The target is the probable transcriptional regulatory protein Ddes_0536 from Desulfovibrio desulfuricans, and the binder is a small designed protein of 63 residues.

Target sequence: MAGHSKWANIQHRKGRQDAKRGKLFTKAAKEIIIAAKGGGDPSMNPRLRAAIAAAKAVNLPKDKIEAAIRKGTGEDAGGDLTETFYEGYGPGGIAVMVEVATDNKNRTVAEVRHLFSKHGGSMGENGSVAWMFDRKGVISVEKSAYPEEKIMEAALEAGADDVIDDGEEWTIHTAMTDFTAVRDSLETAGIVMQSAELAMVPQNLVAVDADMGQKVLRLMDALDDNDDVQNVYANVDFPEDMPED

Starting binder sequence: MSEARRRVEAQMSEAKAAYRRAKAEAGPEERERVRQEYIARRMGLMVERRRIKREDFERRAAQ

A model of the two together, with the target as the first chain:
């Protein structure tokens, strides 16, 4: 499984840097604000429950979690965030999707377009690369915890779409509309999940050499560092021998 | 979405629905057989879907 975890490793390392921790907190809070628009009670709002769990995993303080919920429900000001995606090509013709949460779409689109151009890509029209991705539930399970037969049986029983061998993890895909039901079924079956989220999943990966991979990483990293960007997705398959920096 | 992709997605939905019905009707002696038949059918459909998605991607990328 060449290169699939390089972006994940970079994200993990960023979370340990003091200078980057504030941005991670802001992104986690924005996820809660958006989720809480559907209601402030996590027991009645699966998206909020997931957003709170992700926020706790990055050590967002409890008082900031509670404040984000109040913003999302409309109790406090500052919950006027909109979600959208921008699309484009990175170096090597790699398709890139950028998930944003912003209070100023004009600022965000200008910044994202600039970053694409600066880092060897180009921002495209809506739909130009979206056809290469599916929005899915993505659930990660530690591979060493479950043999293939067990995880395949549990995932398919739960209604999942696919189970993928991602090196050190089993990755379970679900339809977007089945995500909550599949996650709940896996939990009831006693499957310990490392993560569970909705994500843009490329339909196919495109391999690049190490030089092109570094250019793609620089673009993805620059996009991810923008305060309005929540997630960056790309159909790149990084080579195993590529330096992460 | 290609016609082939639509067909395999429909087969996935049909397999899930058929399993739910068979599971609800199955006695204790039939439950494991019904489950294993479902898993085998789903695994075959997943392989077919991966092939179709690759072919669709290659066709569109060549345009």
């Amino acid at each position: 499984m060449a290169g699939h975890s390089k972006w994940a490793n970079i994200q993990h390392r960023k979370g340990r840097q003091d200078a980057k921790r504030g941005k991670l907190f802001t992104k986690a809070a924005k996820e809660i604000i958006i989720a809480a628009k559907g209601g402030g009670d996590p027991s009645m709002n699966p998206r909020l429950r997931a957003a709170i769990a992700a926020a706790k995993a990055v050590n967002l303080p409890k008082d900031k979690i509670e404040a984000a919920i109040r913003k999302g429900t409309g109790e406090d000001a500052g919950g006027d965030l909109t979600e959208t995606f921008y699309e484009g090509y990175g170096p090597g013709g790699i398709a890139v999707m950028v998930e944003v949460a912003t209070d100023n779409k004009n600022r965000t689109v200008a910044e994202v377009r600039h970053l694409f151009s600066k880092h060897g890509g180009s921002m495209g029209e809506n739909g130009s690369v979206a056809w290469m991705f599916d929005r899915k539930g993505v659930i990660s399970v530690e591979k060493s915890a479950y043999p293939e037969e067990k995880i395949m049986e549990a995932a398919l029983e739960a209604g999942a779409d696919d189970v993928i061998d991602d090196g050190e993890e089993w990755t379970i895909h679900t339809a977007m509309t089945d995500f909550t039901a599949v996650r709940d079924s896996l939990e009831t079956a006693g499957i310990v999940m490392q993560s569970a989220e909705l994500a843009m999943v490329p339909q196919n990966l495109v391999a690049v050499d190490a030089d092109m991979g570094q250019k793609v990483l620089r673009l993805m990293d620059a996009l991810d560092d923008n305060d309005d960007v929540q997630n960056v997705y790309a159909n790149v398959d990084f080579p195993e021998d590529m330096p992460e920096d | 979405m290609s016609e082939a992709r639509r067909r395999v997605e429909a087969q996935m939905s049909e397999a899930k629905a058929a399993y739910r019905r068979a599971k609800a009707e199955a006695g204790p002696e039939e439950r494991e057989r019904v489950r294993q038949e479902y898993i085998a059918r789903r695994m075959g459909l997943m392989v077919e879907r991966r092939r179709i998605k690759r072919e669709d991607f290659e066709r569109r990328a060549a345009q």

The structures here are computed models, and every change in binding is a prediction, not a measurement.

Problem: Explain what swapping K to R at position 53 of the binder does to its binding.

Solution: It is predicted to leave binding about unchanged, so K53 stays. K53 sits on the binder's second helix, where its side chain forms a salt bridge with the target's D134, close to the like-charged K136, and its backbone hydrogen-bonds to N204. R53 pairs with D162 instead and is still near K136. One acidic partner replaces another, which probably explains the tie.

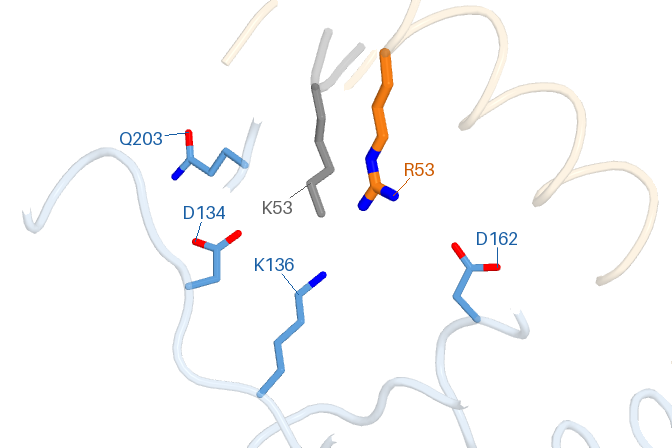
K to R at binder position 53, with the old side chain gray, the new one orange and the target's D134, K136, D162 and Q203 blue. Dashes in these pictures mark polar contacts in a single prediction; the text follows the consensus of the predictions, so the two can differ.

Problem: In what direction, if any, would a swap of M to F at position 46 move binding to the target?

Solution: Downward, and by a large margin, according to the prediction. The best design so far keeps M46, a second-helix residue that lies against the target's L156 and D162. With F46 the model finds no placement it can trust, so no new contacts can be read. F is also nonpolar, so greasiness alone is not enough here; its rigid ring may suit the spot less well than M's flexible chain.

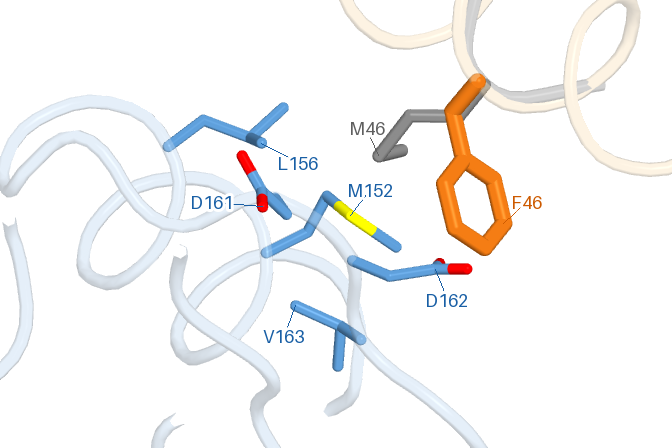
M to F at binder position 46, with the variant laid onto the earlier design's pose beside the target's M152, L156, D161, D162 and V163.

Problem: Is the variant with Y swapped to Q at position 38 a stronger binder?

Solution: No, it is predicted to be a weaker one, and Y38 is kept. Y38, on the second helix, hydrogen-bonds through its side chain to the backbone of the target's L156. Q38 is polar too, but makes only marginal contact with L156. The binder's R42 picks up a hydrogen bond to that same backbone, yet this does not rescue the variant. Q lacks an aromatic ring, which may be part of the loss.

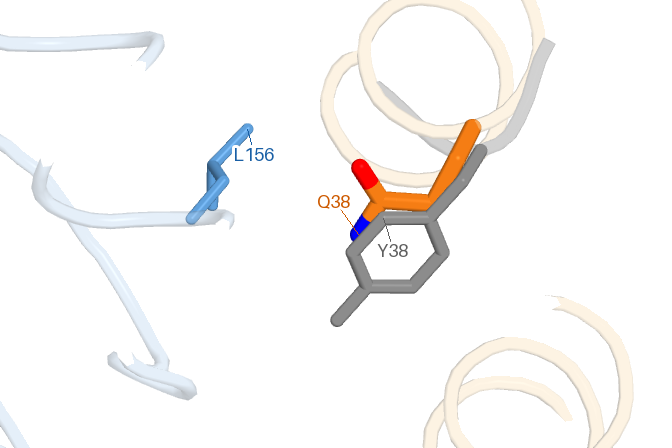
Y to Q at binder position 38, shown with the target's L156.

Problem: Explain how swapping Y to K at position 19 changes binding to the target.

Solution: It erodes binding, the model predicts, so Y19 remains. This first-helix residue both hydrogen-bonds to the target's E157 and rests against it. A positive K19 facing an acidic residue looks reasonable on paper, but the variant's predicted pose is too uncertain to show what K19 touches. A likely reason for the loss is that K gives up the broad aromatic surface of Y.

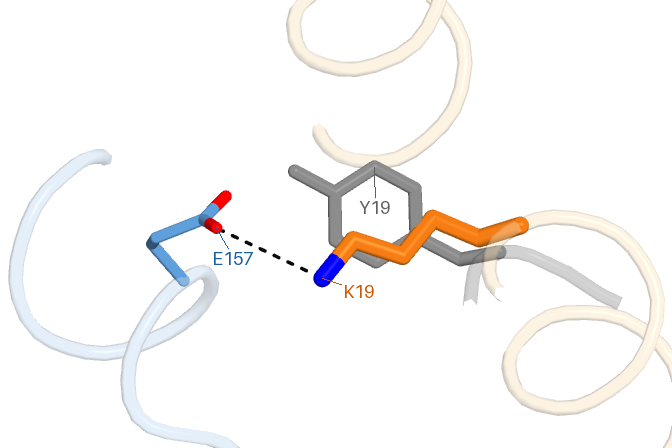
Y to K at binder position 19, shown with the target's E157.

Problem: Does a swap of I to L at position 39 weaken or strengthen binding to the target?

Solution: Neither; predicted binding holds about steady, and the best design so far still carries I39. On the second helix, I39 lies against the target's E153. L39 keeps that contact and reaches L156 as well, while the binder's K16 gains contact with G159. The extra contacts bring no predicted gain. I and L are similar in size and both nonpolar, which fits so small an effect.

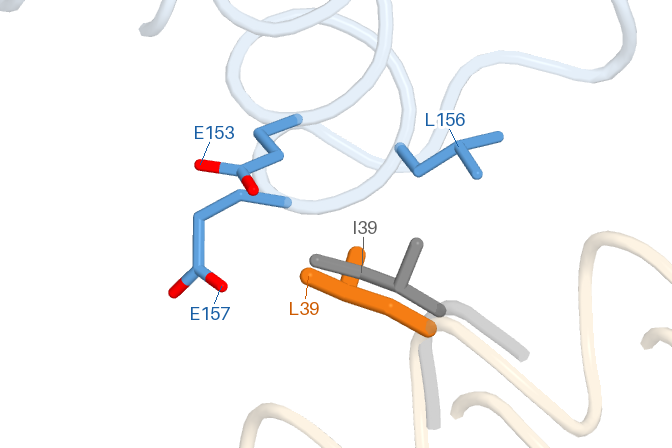
I to L at binder position 39, shown with the target's E153, L156 and E157.

Problem: Explain what swapping R to Y at position 35 does to the binding of the binder.

Solution: It is predicted to impair binding, so R35 stays. From the second helix, R35 forms a salt bridge with the target's E153 and lies along it. Y35 carries no positive charge to offer that acid, which probably accounts for the loss. The variant's modelled position is not reliable enough to say what the new ring would meet.

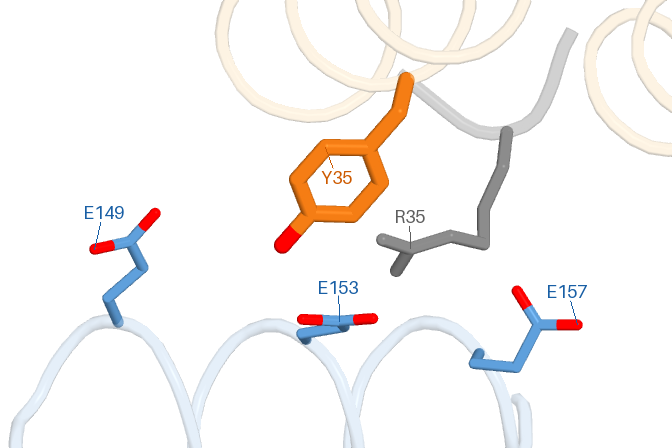
R to Y at binder position 35, shown with the target's E149, E153 and E157.

Problem: In what direction, if any, would a swap of R to A at position 50 move binding to the target?

Solution: Downward, and far, by the model's prediction; R50 is retained. This second-helix side chain does two jobs, a salt bridge with the target's D162 and a hydrogen bond to the backbone of V163. A50 is small and uncharged and can do neither, a likely cause of the large drop. No dependable pose emerges for the variant.

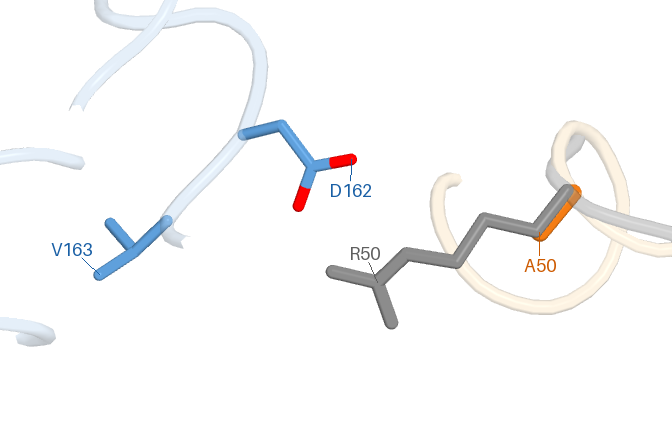
R to A at binder position 50, with the variant laid onto the earlier design's pose beside the target's D162 and V163.

Problem: Is the variant with M swapped to H at position 46 a stronger binder?

Solution: No, it is predicted to be a far weaker binder, and M46 is kept. M46 lies against the target's L156 and D162. H46 is more polar than M and holds a ring, and probably makes a poorer neighbor for L156. The model cannot place this variant with confidence, so its contacts remain unknown.

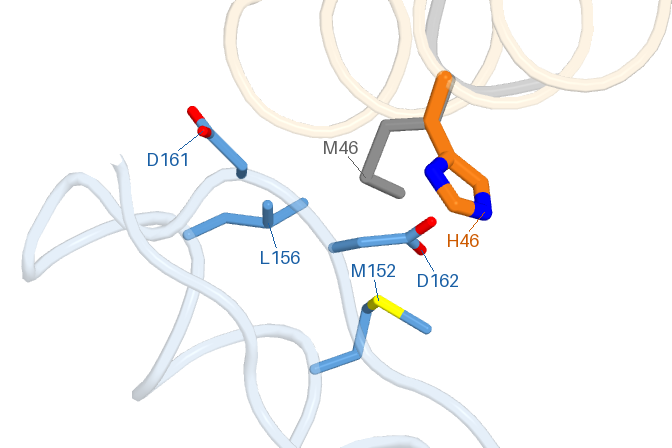
M to H at binder position 46, with the variant laid onto the earlier design's pose beside the target's M152, L156, D161 and D162.

Problem: Explain how swapping K to S at position 53 changes binding to the target.

Solution: It erodes predicted binding, so K53 stays. The salt bridge with the target's D134 goes, and S53 keeps only a faint contact with N204. Elsewhere the binder gains: K16 meets G159, R42 forms a salt bridge with D161, and M46 touches D161. These do not make up the difference. S also removes the like charge near K136, so that relief alone is not enough; S is probably too short to replace what K provides.

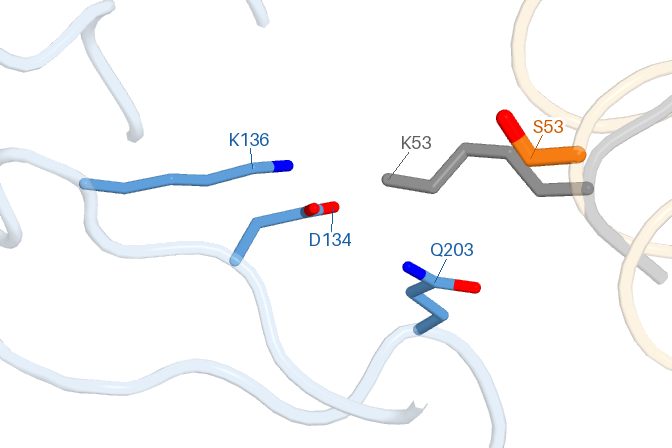
K to S at binder position 53, shown with the target's D134, K136 and Q203.

Problem: Does a swap of M to N at position 46 weaken or strengthen binding to the target?

Solution: It weakens binding greatly, the model predicts, and M46 remains. N46 is shorter and polar, so it likely loses the nonpolar contact that M46 makes with the target's L156. As with F and H at this position, the variant has no trustworthy pose from which to read new contacts.

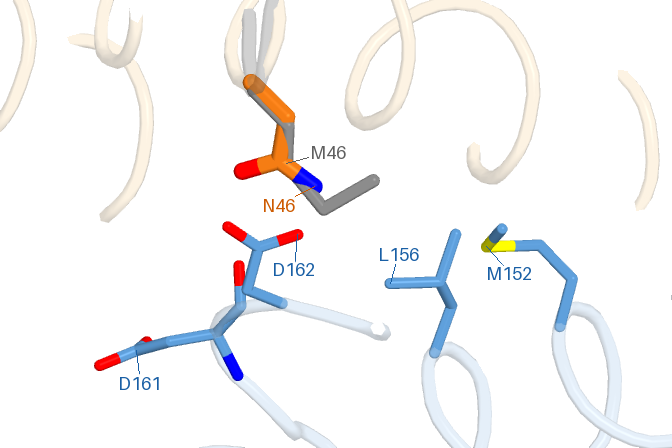
M to N at binder position 46, with the variant laid onto the earlier design's pose beside the target's M152, L156, D161 and D162.

Problem: Explain what swapping R to K at position 54 does to the binding of the binder.

Solution: It is predicted to leave binding about unchanged, and R54 is kept. R54, on the second helix, only grazes the target's N204, and K54 has no lasting contact with the target at all. With so little at stake and the positive charge preserved, a tie is unsurprising.

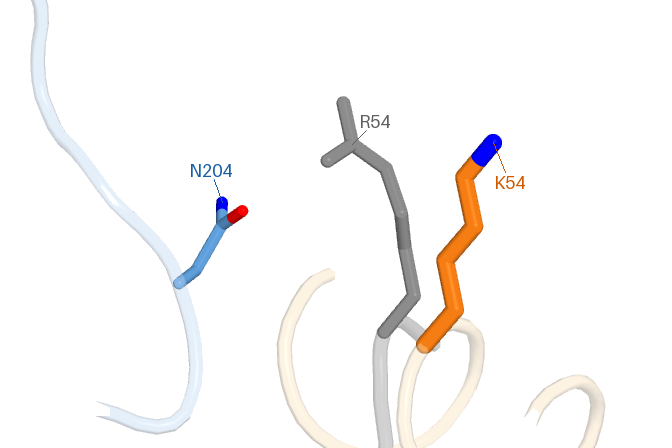
R to K at binder position 54, shown with the target's N204.

Problem: In what direction, if any, would a swap of R to K at position 60 move binding to the target?

Solution: In no clear direction; predicted binding stays about level, and R60 is kept. Near the end of the second helix, R60 lies against the target's W131, and K60 does the same. The binder's Y38 also gains contact with L156, without visible benefit. Both side chains are long and positive, which probably lets one stand in for the other.

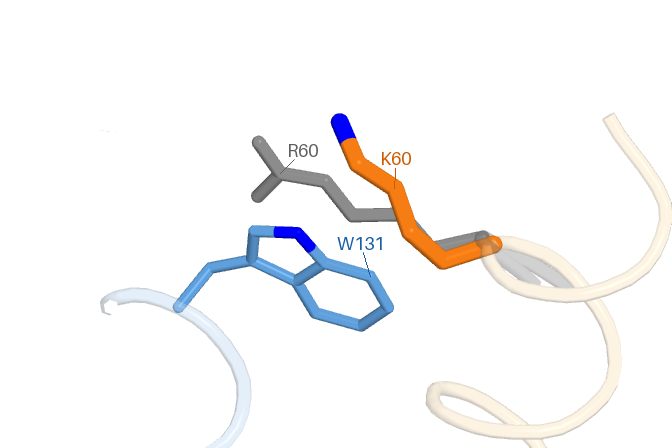
R to K at binder position 60, shown with the target's W131.

Problem: Is the variant with Y swapped to V at position 38 a stronger binder?

Solution: No, it is predicted to be a weaker binder, so Y38 stays. V38 has no polar group on its side chain, so it cannot make Y38's hydrogen bond to the backbone of the target's L156. That is a plausible reason for the loss, though the variant's uncertain pose hides its actual contacts.

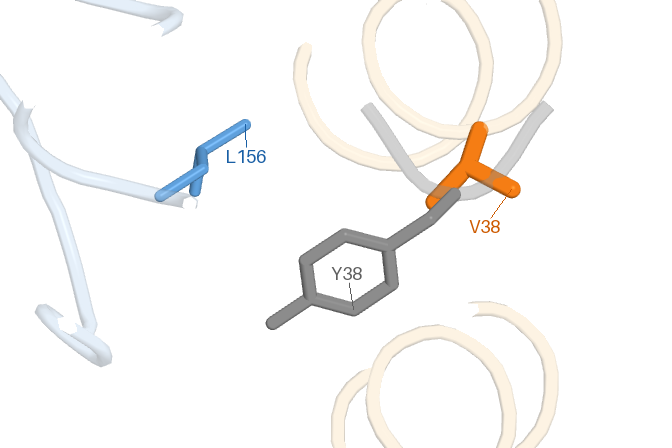
Y to V at binder position 38, shown with the target's L156.

Problem: Explain how swapping R to M at position 42 changes binding to the target.

Solution: It boosts predicted binding by a large margin, and M42 is carried forward in the new best design so far. On the second helix, R42 touches the target's L156 and hydrogen-bonds to the backbone of A160. M42 gives up that bond, keeps L156 and adds D161. The binder's M12 and M46 also come against D161, and Y38 against L156. A nonpolar chain probably suits L156 better than a charged one.

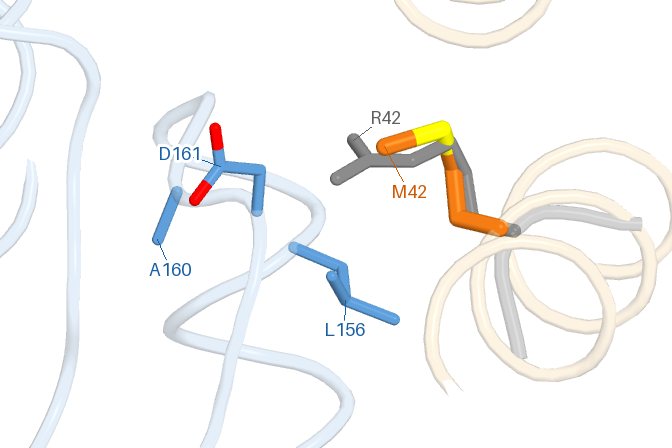
R to M at binder position 42, shown with the target's L156, A160 and D161.

Problem: Does a swap of K to A at position 23 weaken or strengthen binding to the target?

Solution: Neither; predicted binding is about steady, and the best design so far keeps K23 alongside M42. K23, on the first helix, forms a salt bridge with the target's E157. A23 loses it and makes no lasting contact, so this charge pair seems to add little, perhaps because Y19 already engages E157.

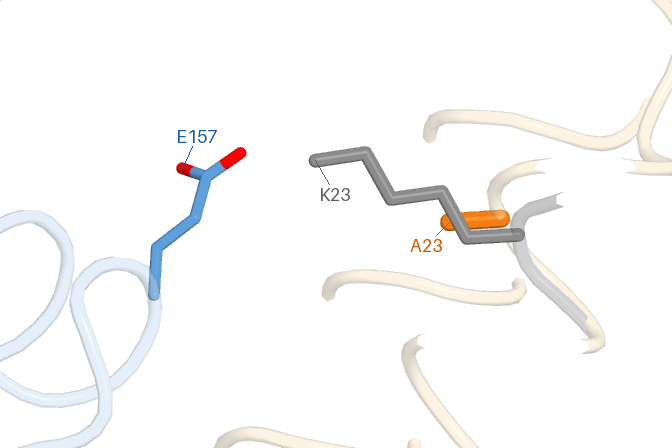
K to A at binder position 23, shown with the target's E157.

Problem: Explain what swapping K to I at position 53 does to the binding of the binder.

Solution: It is predicted to enhance binding, and I53 joins M42 in the best design so far. I53 gives up the salt bridge with the target's D134 and the backbone bond to N204, and settles against Q203. The binder's M42 and R49 also lose their contacts with D161, so a contact tally does not explain the gain. Removing a positive charge near K136 may help, but S53 did that and fared worse, so I's nonpolar bulk probably matters too.

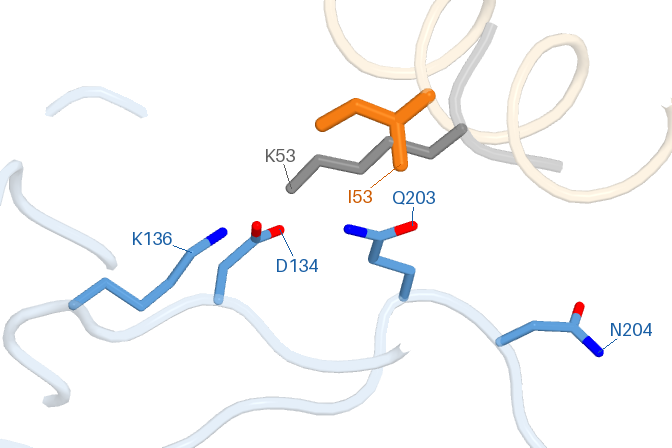
K to I at binder position 53, shown with the target's D134, K136, Q203 and N204.

The overall best design carries two swaps, R to M at position 42 and K to I at position 53, and is predicted to bind far better than the start.

Final binder sequence: MSEARRRVEAQMSEAKAAYRRAKAEAGPEERERVRQEYIARMMGLMVERRRIIREDFERRAAQ

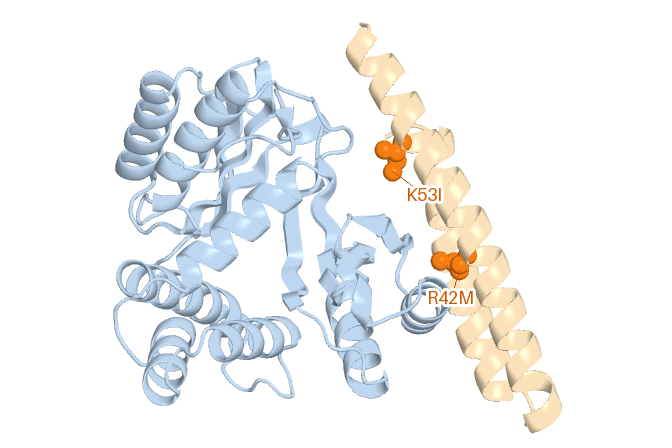
The whole final complex, with the target pale blue, the binder pale orange, and the side chains that differ from the start as orange spheres.

Problem: What does this target want from a binder?

Solution: The predictions favor a nonpolar center on the second helix, ringed by well-placed charges. Position 46 wants M, near the target's L156 and D162; F, H and N all cost heavily. Position 42 favors M over R beside L156. Position 50 needs R for D162 and the backbone of V163, and position 35 favors R over Y opposite E153. Tyrosines suit positions 38 and 19: neither Q nor V replaces the first, nor K the second. Position 53 accepts K or R, does better with I, though that was seen only with M42 in place, and suffers with S. Positions 39, 54 and 60 tolerate close relatives, and K23 can become A at little predicted cost. Best avoided are small or polar replacements at 46, loss of the charge at 50, and the assumption that every salt bridge earns its place.